Q: The target is a PCI domain-containing protein from Schistosoma: MKLSLEHVKEKWRSNTDYHWVCEQFKSIRQDLTVQGIEDDFAVSVYEAHADVALEAGDFEEFHQCQSQLLRLHKEGLGVSRLLEFTAYRLLYYIFTLDILGKLIALRKLLYYPTGA

The starting binder is a nanobody: EVQLVESGGGLVQPGGSLRLSCAASGRTSSVFGMGWFRQAPGQEREFVALINLPVDITDYSDSAKGRFTISRDNAKNTVYLQMNSLKPEDTGVYFCAAFRLSRGLEEYWGQGTQVTVSS

Folding the sequences together gives this model.
């Protein structure tokens, strides 16, 4: 797993397709879950995936990584980047509140036929 | 994809109460908002209540404030709308909505549940 993590990080730095990189990170994370690994290495995997997802604008994957990081942080792991990821978490909360406020305002001002 | 299943609609007398439920399933991990909208015959669909799931902040339309309460199950992707002191003007189809963030904003809607307030 450590060699796989470094391989995927290297591929991202070499401009490999985001979809491929994201799938490799998901595979490593699945292995963590299957093996019950919840240590500083697990933190580093989620941090690396979160970094890549943020660079690529994949908010869904970033949020999934953040959820796992929050759990690990509550267990006292991942201290070195704790403040950084706490800030990302706060910005995510602010962003989601802002989106919902704008959606409500737009629907009050404009008639929408609702759709997918 | 997110699927929404509404329940709890029905016929009720003025002054009565109903509790609507909306269960979300599928790719729900990035659903950050859920809420209720309603549509009376011949009217535009209107906002009723909304909850921001990450921080549990709620918002209500003027017509819902003080009478309706949106809540959720902390462990589940289920939201509730407790409707008290119902009036004939509350009659309509109540739609559950879910807002998901992937690479962009996605909206999902339920089929709607009928609420009828009449004597």
């Amino acid at each position: 797993m450590k060699l796989s993590l470094e391989h995927v990080k290297e591929k991202w730095r070499s401009n490999t397709d985001y979809h491929w990189v994201c799938e490799q990170f998901k595979s490593i994370r699945q292995d963590l879950t299957v093996q019950g690994i919840e240590d500083d290495f697990a933190v580093s995997v989620y941090e690396a995936h979160a970094d890549v997802a943020l660079e690529a604008g994949d908010f869904e994957e970033f949020h999934q990584c953040q959820s796992q990081l929050l759990r690990l942080h509550k267990e006292g792991l991942g201290v070195s980047r704790l403040l950084e990821f706490t800030a990302y978490r706060l910005l995510y909360y602010i962003f989601t509140l802002d989106i919902l406020g704008k959606l409500i305002a737009l629907r009050k001002l404009l008639y929408y036929p609702t759709g997918a | 994809e997110v699927q929404l299943v509404e329940s709890g609609g029905g016929l009720v007398q003025p002054g009565g109460s109903l509790r609507l439920s909306c269960a979300a399933s599928g790719r729900t991990s990035s659903v950050f908002g859920m809420g209720w909208f309603r549509q009376a015959p011949g009217q535009e669909r209107e906002f009723v209540a909304l909850i921001n799931l990450p921080v549990d902040i709620t918002d209500y339309s003027d017509s819902a404030k003080g009478r309706f309460t949106i809540s959720r199950d902390n462990a589940k992707n289920t939201v509730y709308l407790q409707m008290n002191s119902l009036k004939p003007e509350d009659t309509g189809v109540y739609f559950c909505a879910a807002f998901r963030l992937s690479r962009g904003l996605e909206e999902y809607w339920g089929q709607g549940t009928q609420v009828t307030v009449s004597s």

A: All structures and outcomes here are computed predictions, not measurements.

Q: Numbering sequentially along each chain, the first round changes binder isoleucine 57 to leucine. Before I order it, does it hurt binding?

A: No, it is predicted to be essentially neutral. Neither version docks reliably, so there are no contacts to compare, and the starting design remains the incumbent.

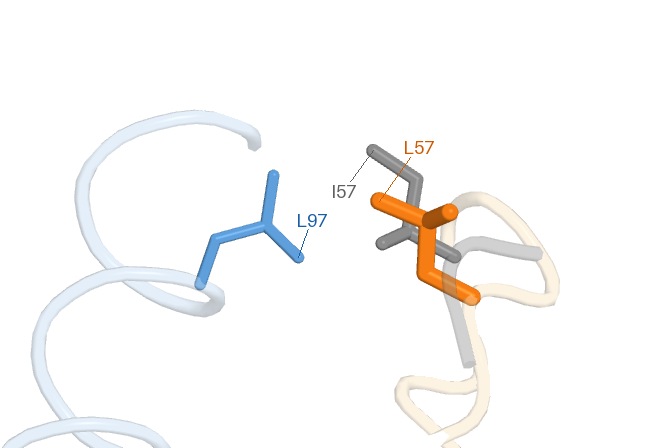
Isoleucine 57 to leucine near target Leu97, with the old side chain gray, the new orange and the target's residues blue. These views use one predicted model apiece and draw its polar contacts as dashes; some don't hold up in repeat predictions, and the text doesn't count them.

Q: Are asparagine 52 to histidine and valine 55 to leucine, both without reliable contacts so far, an upgrade?

A: Yes, a predicted upgrade, and both carry forward. Binder His52 lies against target Tyr93, Thr96, Leu97 and Leu100, hydrogen-bonding to Thr96 and the Leu97 backbone, while binder Leu55 meets target Tyr93. Together they may anchor this largely hydrophobic patch.

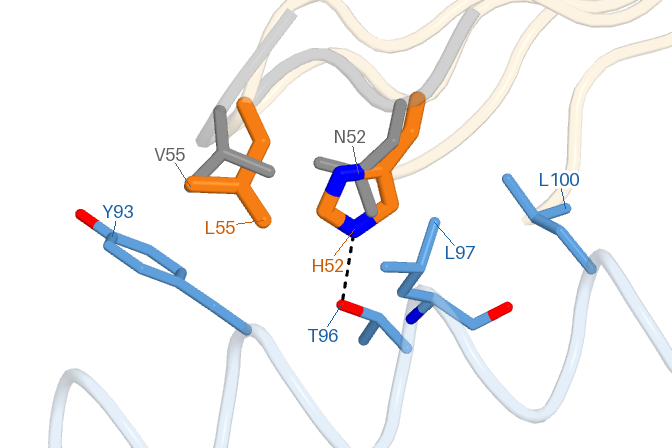
Asparagine 52 to histidine and valine 55 to leucine, with target Tyr93, Thr96, Leu97 and Leu100.

Q: Would leucine 50 to phenylalanine with aspartate 59 to isoleucine leave binding unaffected? The leucine touches target Leu100 and Ile104; the aspartate grazes Ile104.

A: No, predicted binding drops sharply, and the binder no longer docks convincingly. The ring may crowd the interface, or position 59 may need polarity.

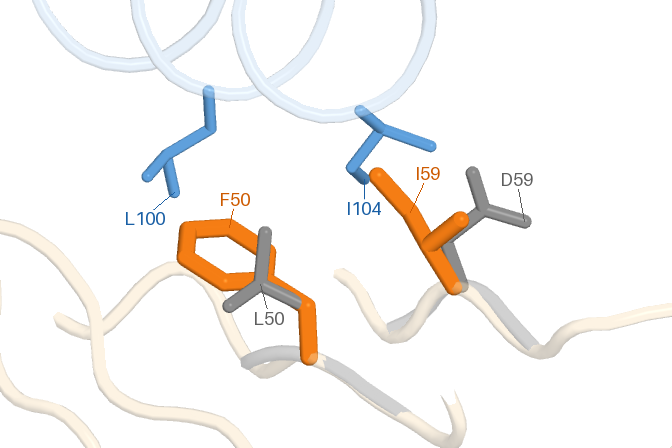
Leucine 50 to phenylalanine and aspartate 59 to isoleucine, overlaid on the earlier pose beside target Leu100 and Ile104.

Q: Should I worry about isoleucine 57 to tyrosine with leucine 105 to tyrosine? The isoleucine touches target Leu97, the leucine Ile99 and Leu103.

A: No, modelled binding hardly moves, and the incumbent stays. Both tyrosines keep those partners, suggesting room for larger side chains.

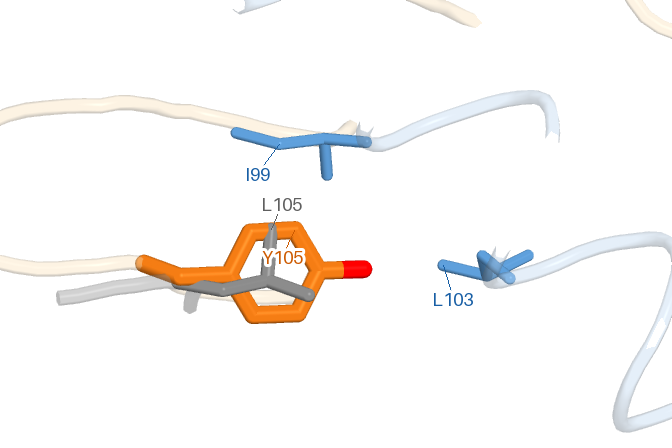
Leucine 105 to tyrosine, with target Ile99 and Leu103.

Q: Is aspartate 59 to asparagine with serine 102 to arginine worse than the incumbent? The aspartate brushes target Ile104, the serine Phe59 and Glu60.

A: No, predicted binding is comparable, so neither is kept. The asparagine rests on target Ile104, and the arginine forms backbone hydrogen bonds with Phe59 and Glu60. Such bonds need no particular side chain, which may be why arginine adds little.

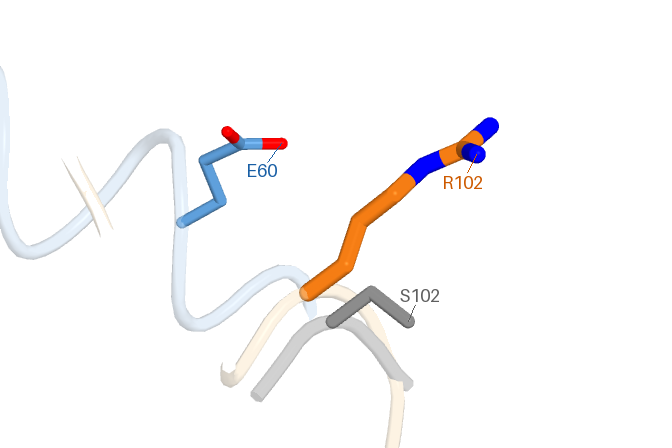
Serine 102 to arginine, with target Glu60.

Q: Binder Arg103 hydrogen-bonds to the backbone of target Ala56. Is arginine 103 to phenylalanine affinity-enhancing, reducing or neutral?

A: Affinity-enhancing in the prediction, and it joins the incumbent. The ring settles against target Tyr18, Gly57 and Asp58, where a flat aromatic surface apparently outweighs the lost hydrogen bond.

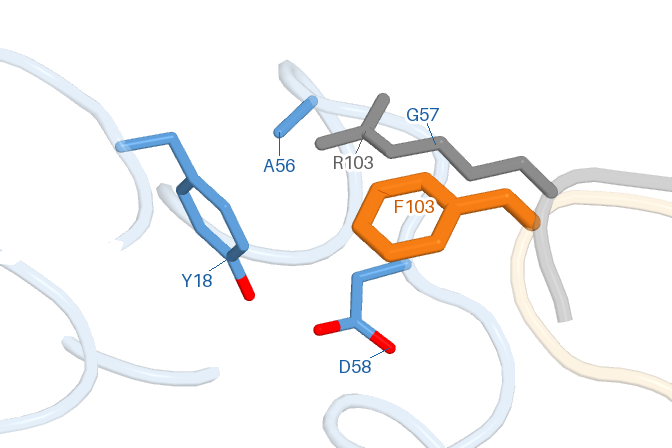
Arginine 103 to phenylalanine, with target Tyr18, Ala56, Gly57 and Asp58.

Q: Binder Arg100 forms a salt bridge with target Glu60. Before I order arginine 100 to glutamate, does it hurt?

A: Yes, predicted binding suffers. The substitution puts a negative charge beside target Glu60, probably turning attraction into repulsion.

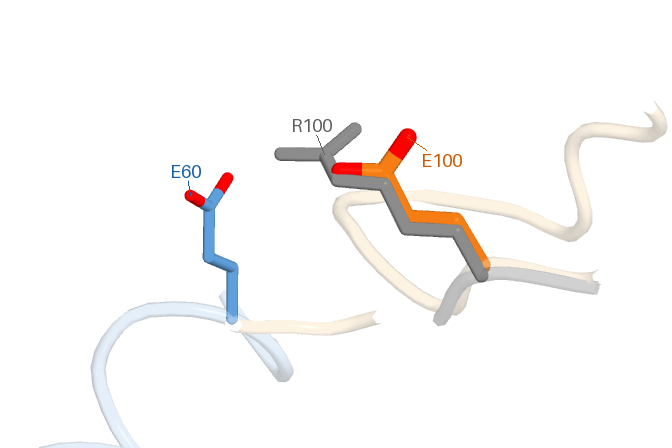
Arginine 100 to glutamate, with target Glu60.

Q: Is leucine 55 to isoleucine with serine 102 to aspartate an upgrade? The leucine touches target Tyr93; the serine now shares a backbone hydrogen bond with Phe59.

A: No, a predicted downgrade. The isoleucine retains target Tyr93, and the aspartate bonds to the Phe59 and Glu60 backbone but sits near Asp58. Repulsion is plausible, though binder His52 also loses its bond to target Leu97.

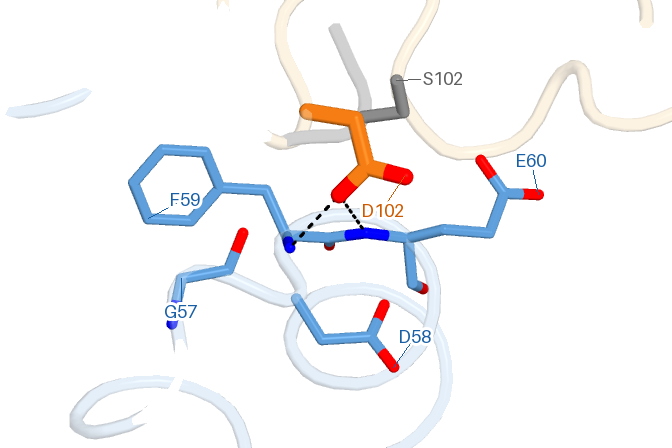
Serine 102 to aspartate, with target Gly57, Asp58, Phe59 and Glu60.

Q: Would serine 30 to glycine with arginine 100 to glutamate leave binding unchanged? Both residues contact target Glu60, the arginine through its salt bridge.

A: No, computed binding falls. The glycine only skims target Glu60 and Tyr92, and the glutamate again brings like charges together, which could account for the drop alone.

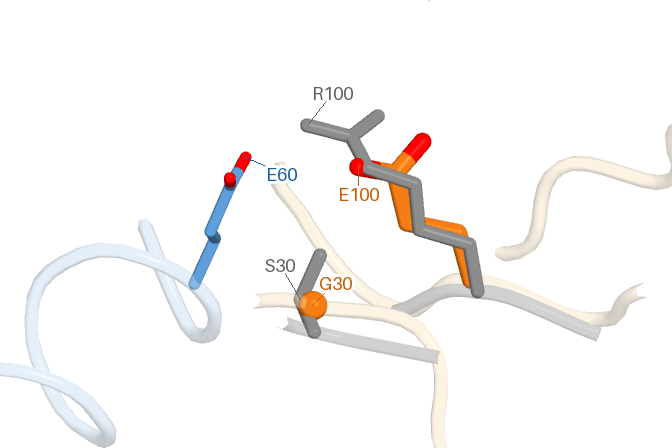
Serine 30 to glycine and arginine 100 to glutamate, with target Glu60.

Q: Should I worry about serine 30 to asparagine with proline 54 to glutamate? The serine touches target Glu60, the proline Tyr93.

A: No, binding is predicted to improve, and both enter the incumbent. Binder Asn30 contacts target Glu60 and His63 and hydrogen-bonds to Tyr92. Binder Glu54 keeps target Tyr93 and hydrogen-bonds to His63. These bonds may outweigh losses elsewhere, including the salt bridge from binder Glu107 to target Arg107, but neither substitution can take sole credit.

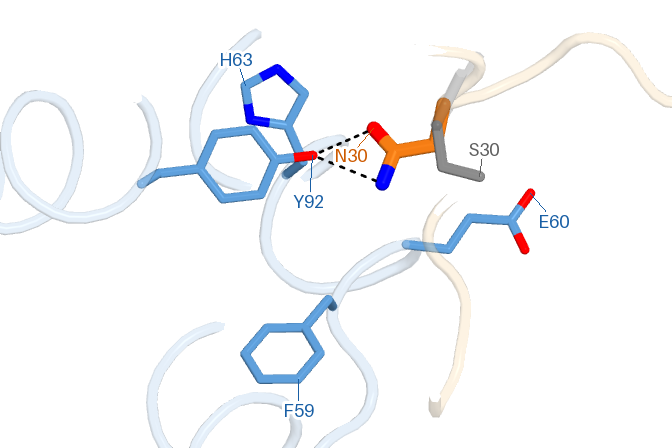
Serine 30 to asparagine, with target Phe59, Glu60, His63 and Tyr92.

Q: Is serine 29 to lysine with asparagine 30 to lysine worse than the incumbent? The serine hydrogen-bonds to target Glu60, the asparagine to Tyr92.

A: Yes, far worse in the prediction. Binder Lys29 scarcely reaches target Glu60 and Gln64, while binder Lys30 bonds to target Ser67 instead. Losing both earlier hydrogen bonds probably matters.

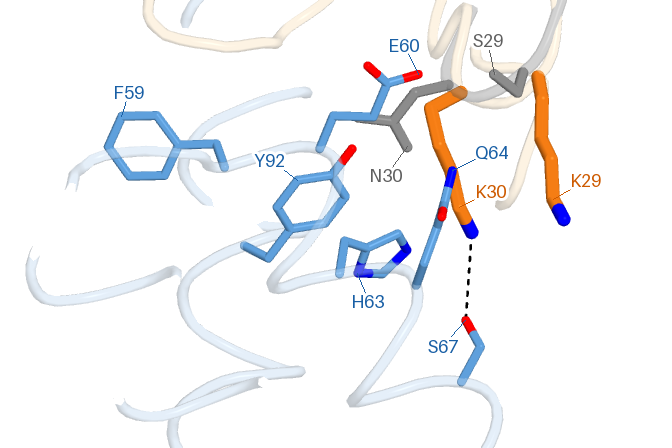
Serine 29 and asparagine 30 to lysine, with target Glu60, His63, Gln64, Ser67 and Tyr92.

Q: How would you categorise leucine 50 to proline with leucine 105 to valine? The former touches target Leu100 and Ile104, the latter Ile99.

A: Affinity-neutral as modelled, so the incumbent stands. The proline keeps only target Ile104, while the valine meets Ile99 and Leu103, perhaps compensating.

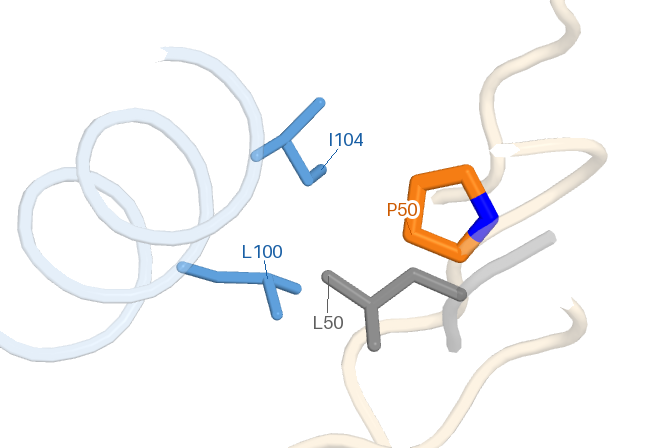
Leucine 50 to proline, with target Leu100 and Ile104.

Q: Before I order serine 29 to aspartate with leucine 55 to phenylalanine, do they hurt? The serine bonds to target Glu60; the leucine touches Tyr93 and Leu97.

A: Yes, predicted binding suffers badly. The phenylalanine keeps both partners, but the aspartate merely grazes target Gln64, possibly repelled by Glu60. Binder Asn30 and Glu54 also lose their hydrogen bonds.

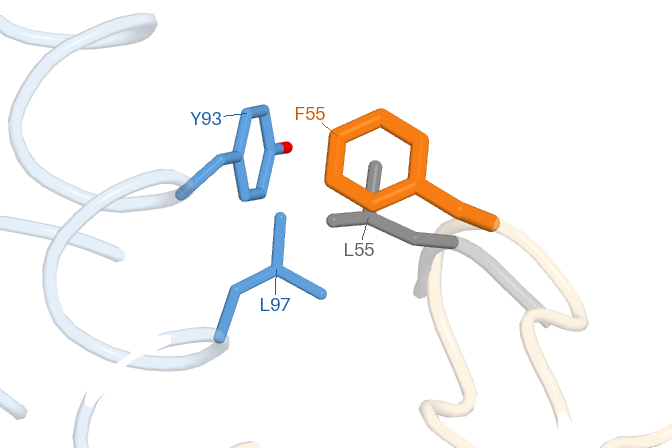
Leucine 55 to phenylalanine, with target Tyr93 and Leu97.

Q: Is leucine 50 to threonine with arginine 100 to serine an upgrade? The leucine contacts target Leu100 and Ile104; the arginine pairs with Glu60.

A: No, a large predicted downgrade. The threonine holds only target Ile104, and the serine finds no lasting partner. Since proline at binder position 50 sheds the same contact in a neutral round, the missing salt bridge is the likelier cause.

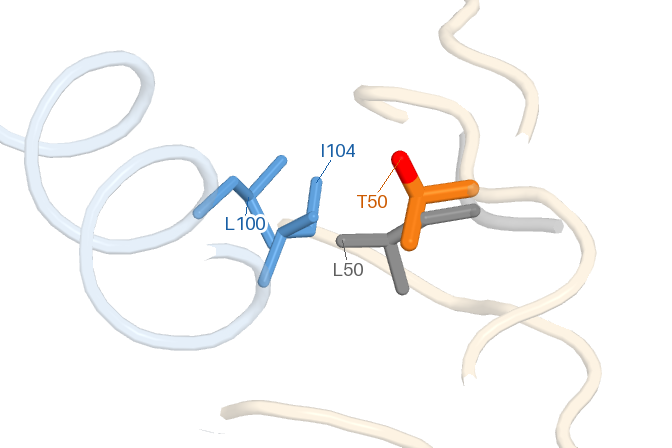
Leucine 50 to threonine, with target Leu100 and Ile104.

Q: Would leucine 55 to tyrosine with aspartate 59 to arginine leave binding unaffected? The leucine touches target Tyr93 and Leu97, the aspartate Ile104.

A: No, binding is expected to drop. The arginine retains target Ile104, but the tyrosine loses Leu97, and binder Glu54 slips off target Tyr93. The bulkier ring may disturb this patch.

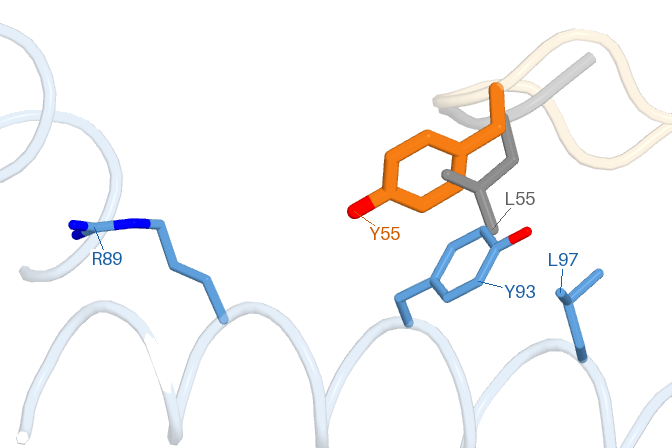
Leucine 55 to tyrosine, with target Arg89, Tyr93 and Leu97.

Q: Binder Ile57 rests on target Leu97. Should isoleucine 57 to valine worry me?

A: No, it leaves predicted binding alone and is not adopted. Valine still reaches target Leu97, so the extra carbon seems dispensable.

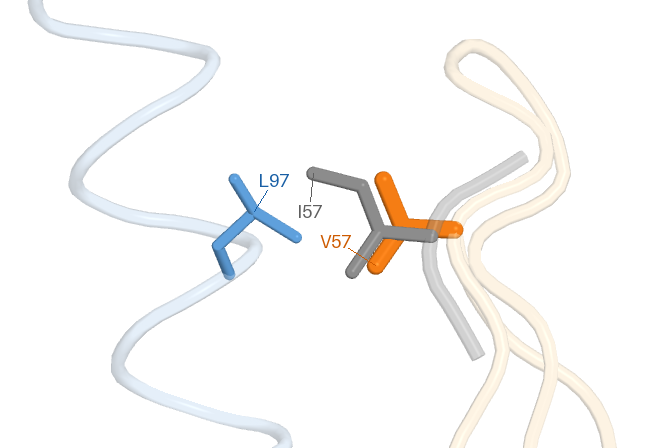
Isoleucine 57 to valine, with target Leu97.

Q: Is serine 29 to histidine with phenylalanine 103 to histidine worse than the incumbent? The serine bonds to target Glu60; the phenylalanine covers Tyr18, Gly57 and Asp58.

A: Yes, much worse as computed. Binder His29 bonds to target Glu60 and Gln64, but binder His103 makes no stable contact. Lost aromatic packing probably contributes, alongside binder Leu101 leaving target Phe59 and Tyr92.

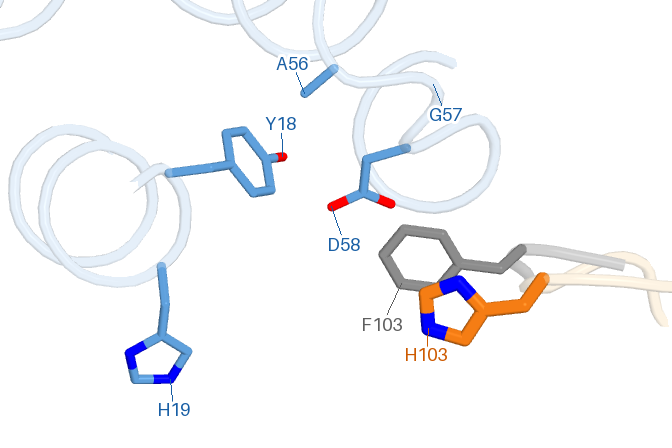
Phenylalanine 103 to histidine, with target Tyr18, Gly57 and Asp58.

Q: Categorise aspartate 59 to leucine with leucine 101 to arginine. The aspartate touches target Ile104, the leucine Phe59, Tyr92 and Phe95.

A: Strongly affinity-reducing in the prediction, with no dependable docking. A charge among those aromatic rings is probably costly, although the other variant with a hydrophobic residue at binder position 59 also loses its pose.

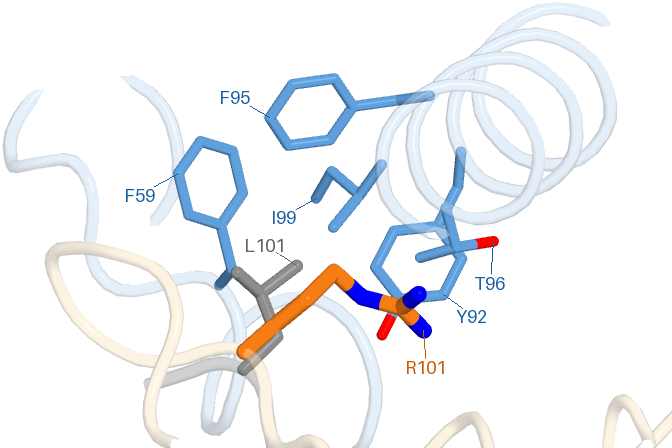
Leucine 101 to arginine, overlaid on the earlier pose beside target Phe59, Tyr92 and Phe95.

Q: Before I order phenylalanine 99 to tyrosine with leucine 101 to tyrosine, do they hurt? The phenylalanine touches target Leu100 and Leu103, the leucine that same aromatic cluster.

A: Yes, predicted binding suffers greatly. Binder Tyr99 keeps its partners, while binder Tyr101 trades target Tyr92 for Ile99. The larger residue may displace its neighbours, since binder Asn30 loses its bond to target Tyr92 and binder Phe103 leaves target Tyr18.

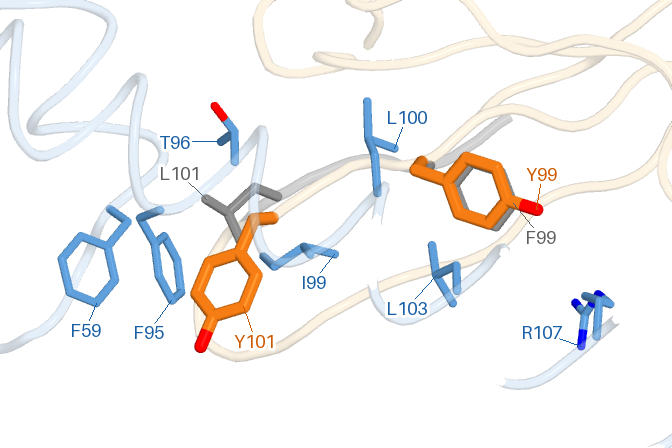
Phenylalanine 99 and leucine 101 to tyrosine, with target Phe59, Phe95, Ile99, Leu100 and Leu103.

Q: Which design is best overall?

A: The incumbent carrying Asn30, His52, Glu54, Leu55 and Phe103 is predicted to bind far better than the start, with moderate confidence in its interface. Its sequence is: EVQLVESGGGLVQPGGSLRLSCAASGRTSNVFGMGWFRQAPGQEREFVALIHLELDITDYSDSAKGRFTISRDNAKNTVYLQMNSLKPEDTGVYFCAAFRLSFGLEEYWGQGTQVTVSS

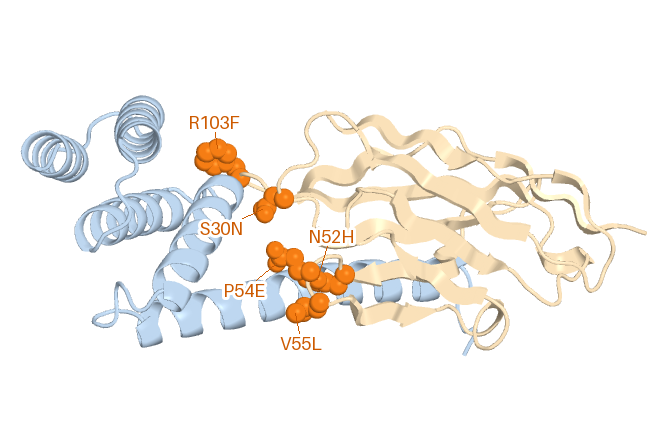
The final complex, with the target pale blue, the binder pale orange and the substituted side chains as orange spheres.

Q: What does this target want from a binder?

A: In the binder's CDR3, the predictions favor a positive Arg100 opposite target Glu60 and an aromatic Phe103 against target Tyr18, each supported by a single substitution. Paired substitutions suggest an aliphatic Leu101 for the target's aromatic cluster.

In CDR1 and CDR2, again from pairs, they favor hydrogen bonds from binder Ser29, Asn30, His52 and Glu54 to target Glu60, Tyr92, Thr96 and His63 respectively, with binder Leu55 providing hydrophobic packing. Binder positions 57 and 105 appear tolerant.

The predictions argue against acidic residues near target Asp58 and Glu60. More tentatively, they disfavor lysines at binder positions 29 and 30, rings at 55, charge or bulk at 101, and hydrophobic replacements at 59.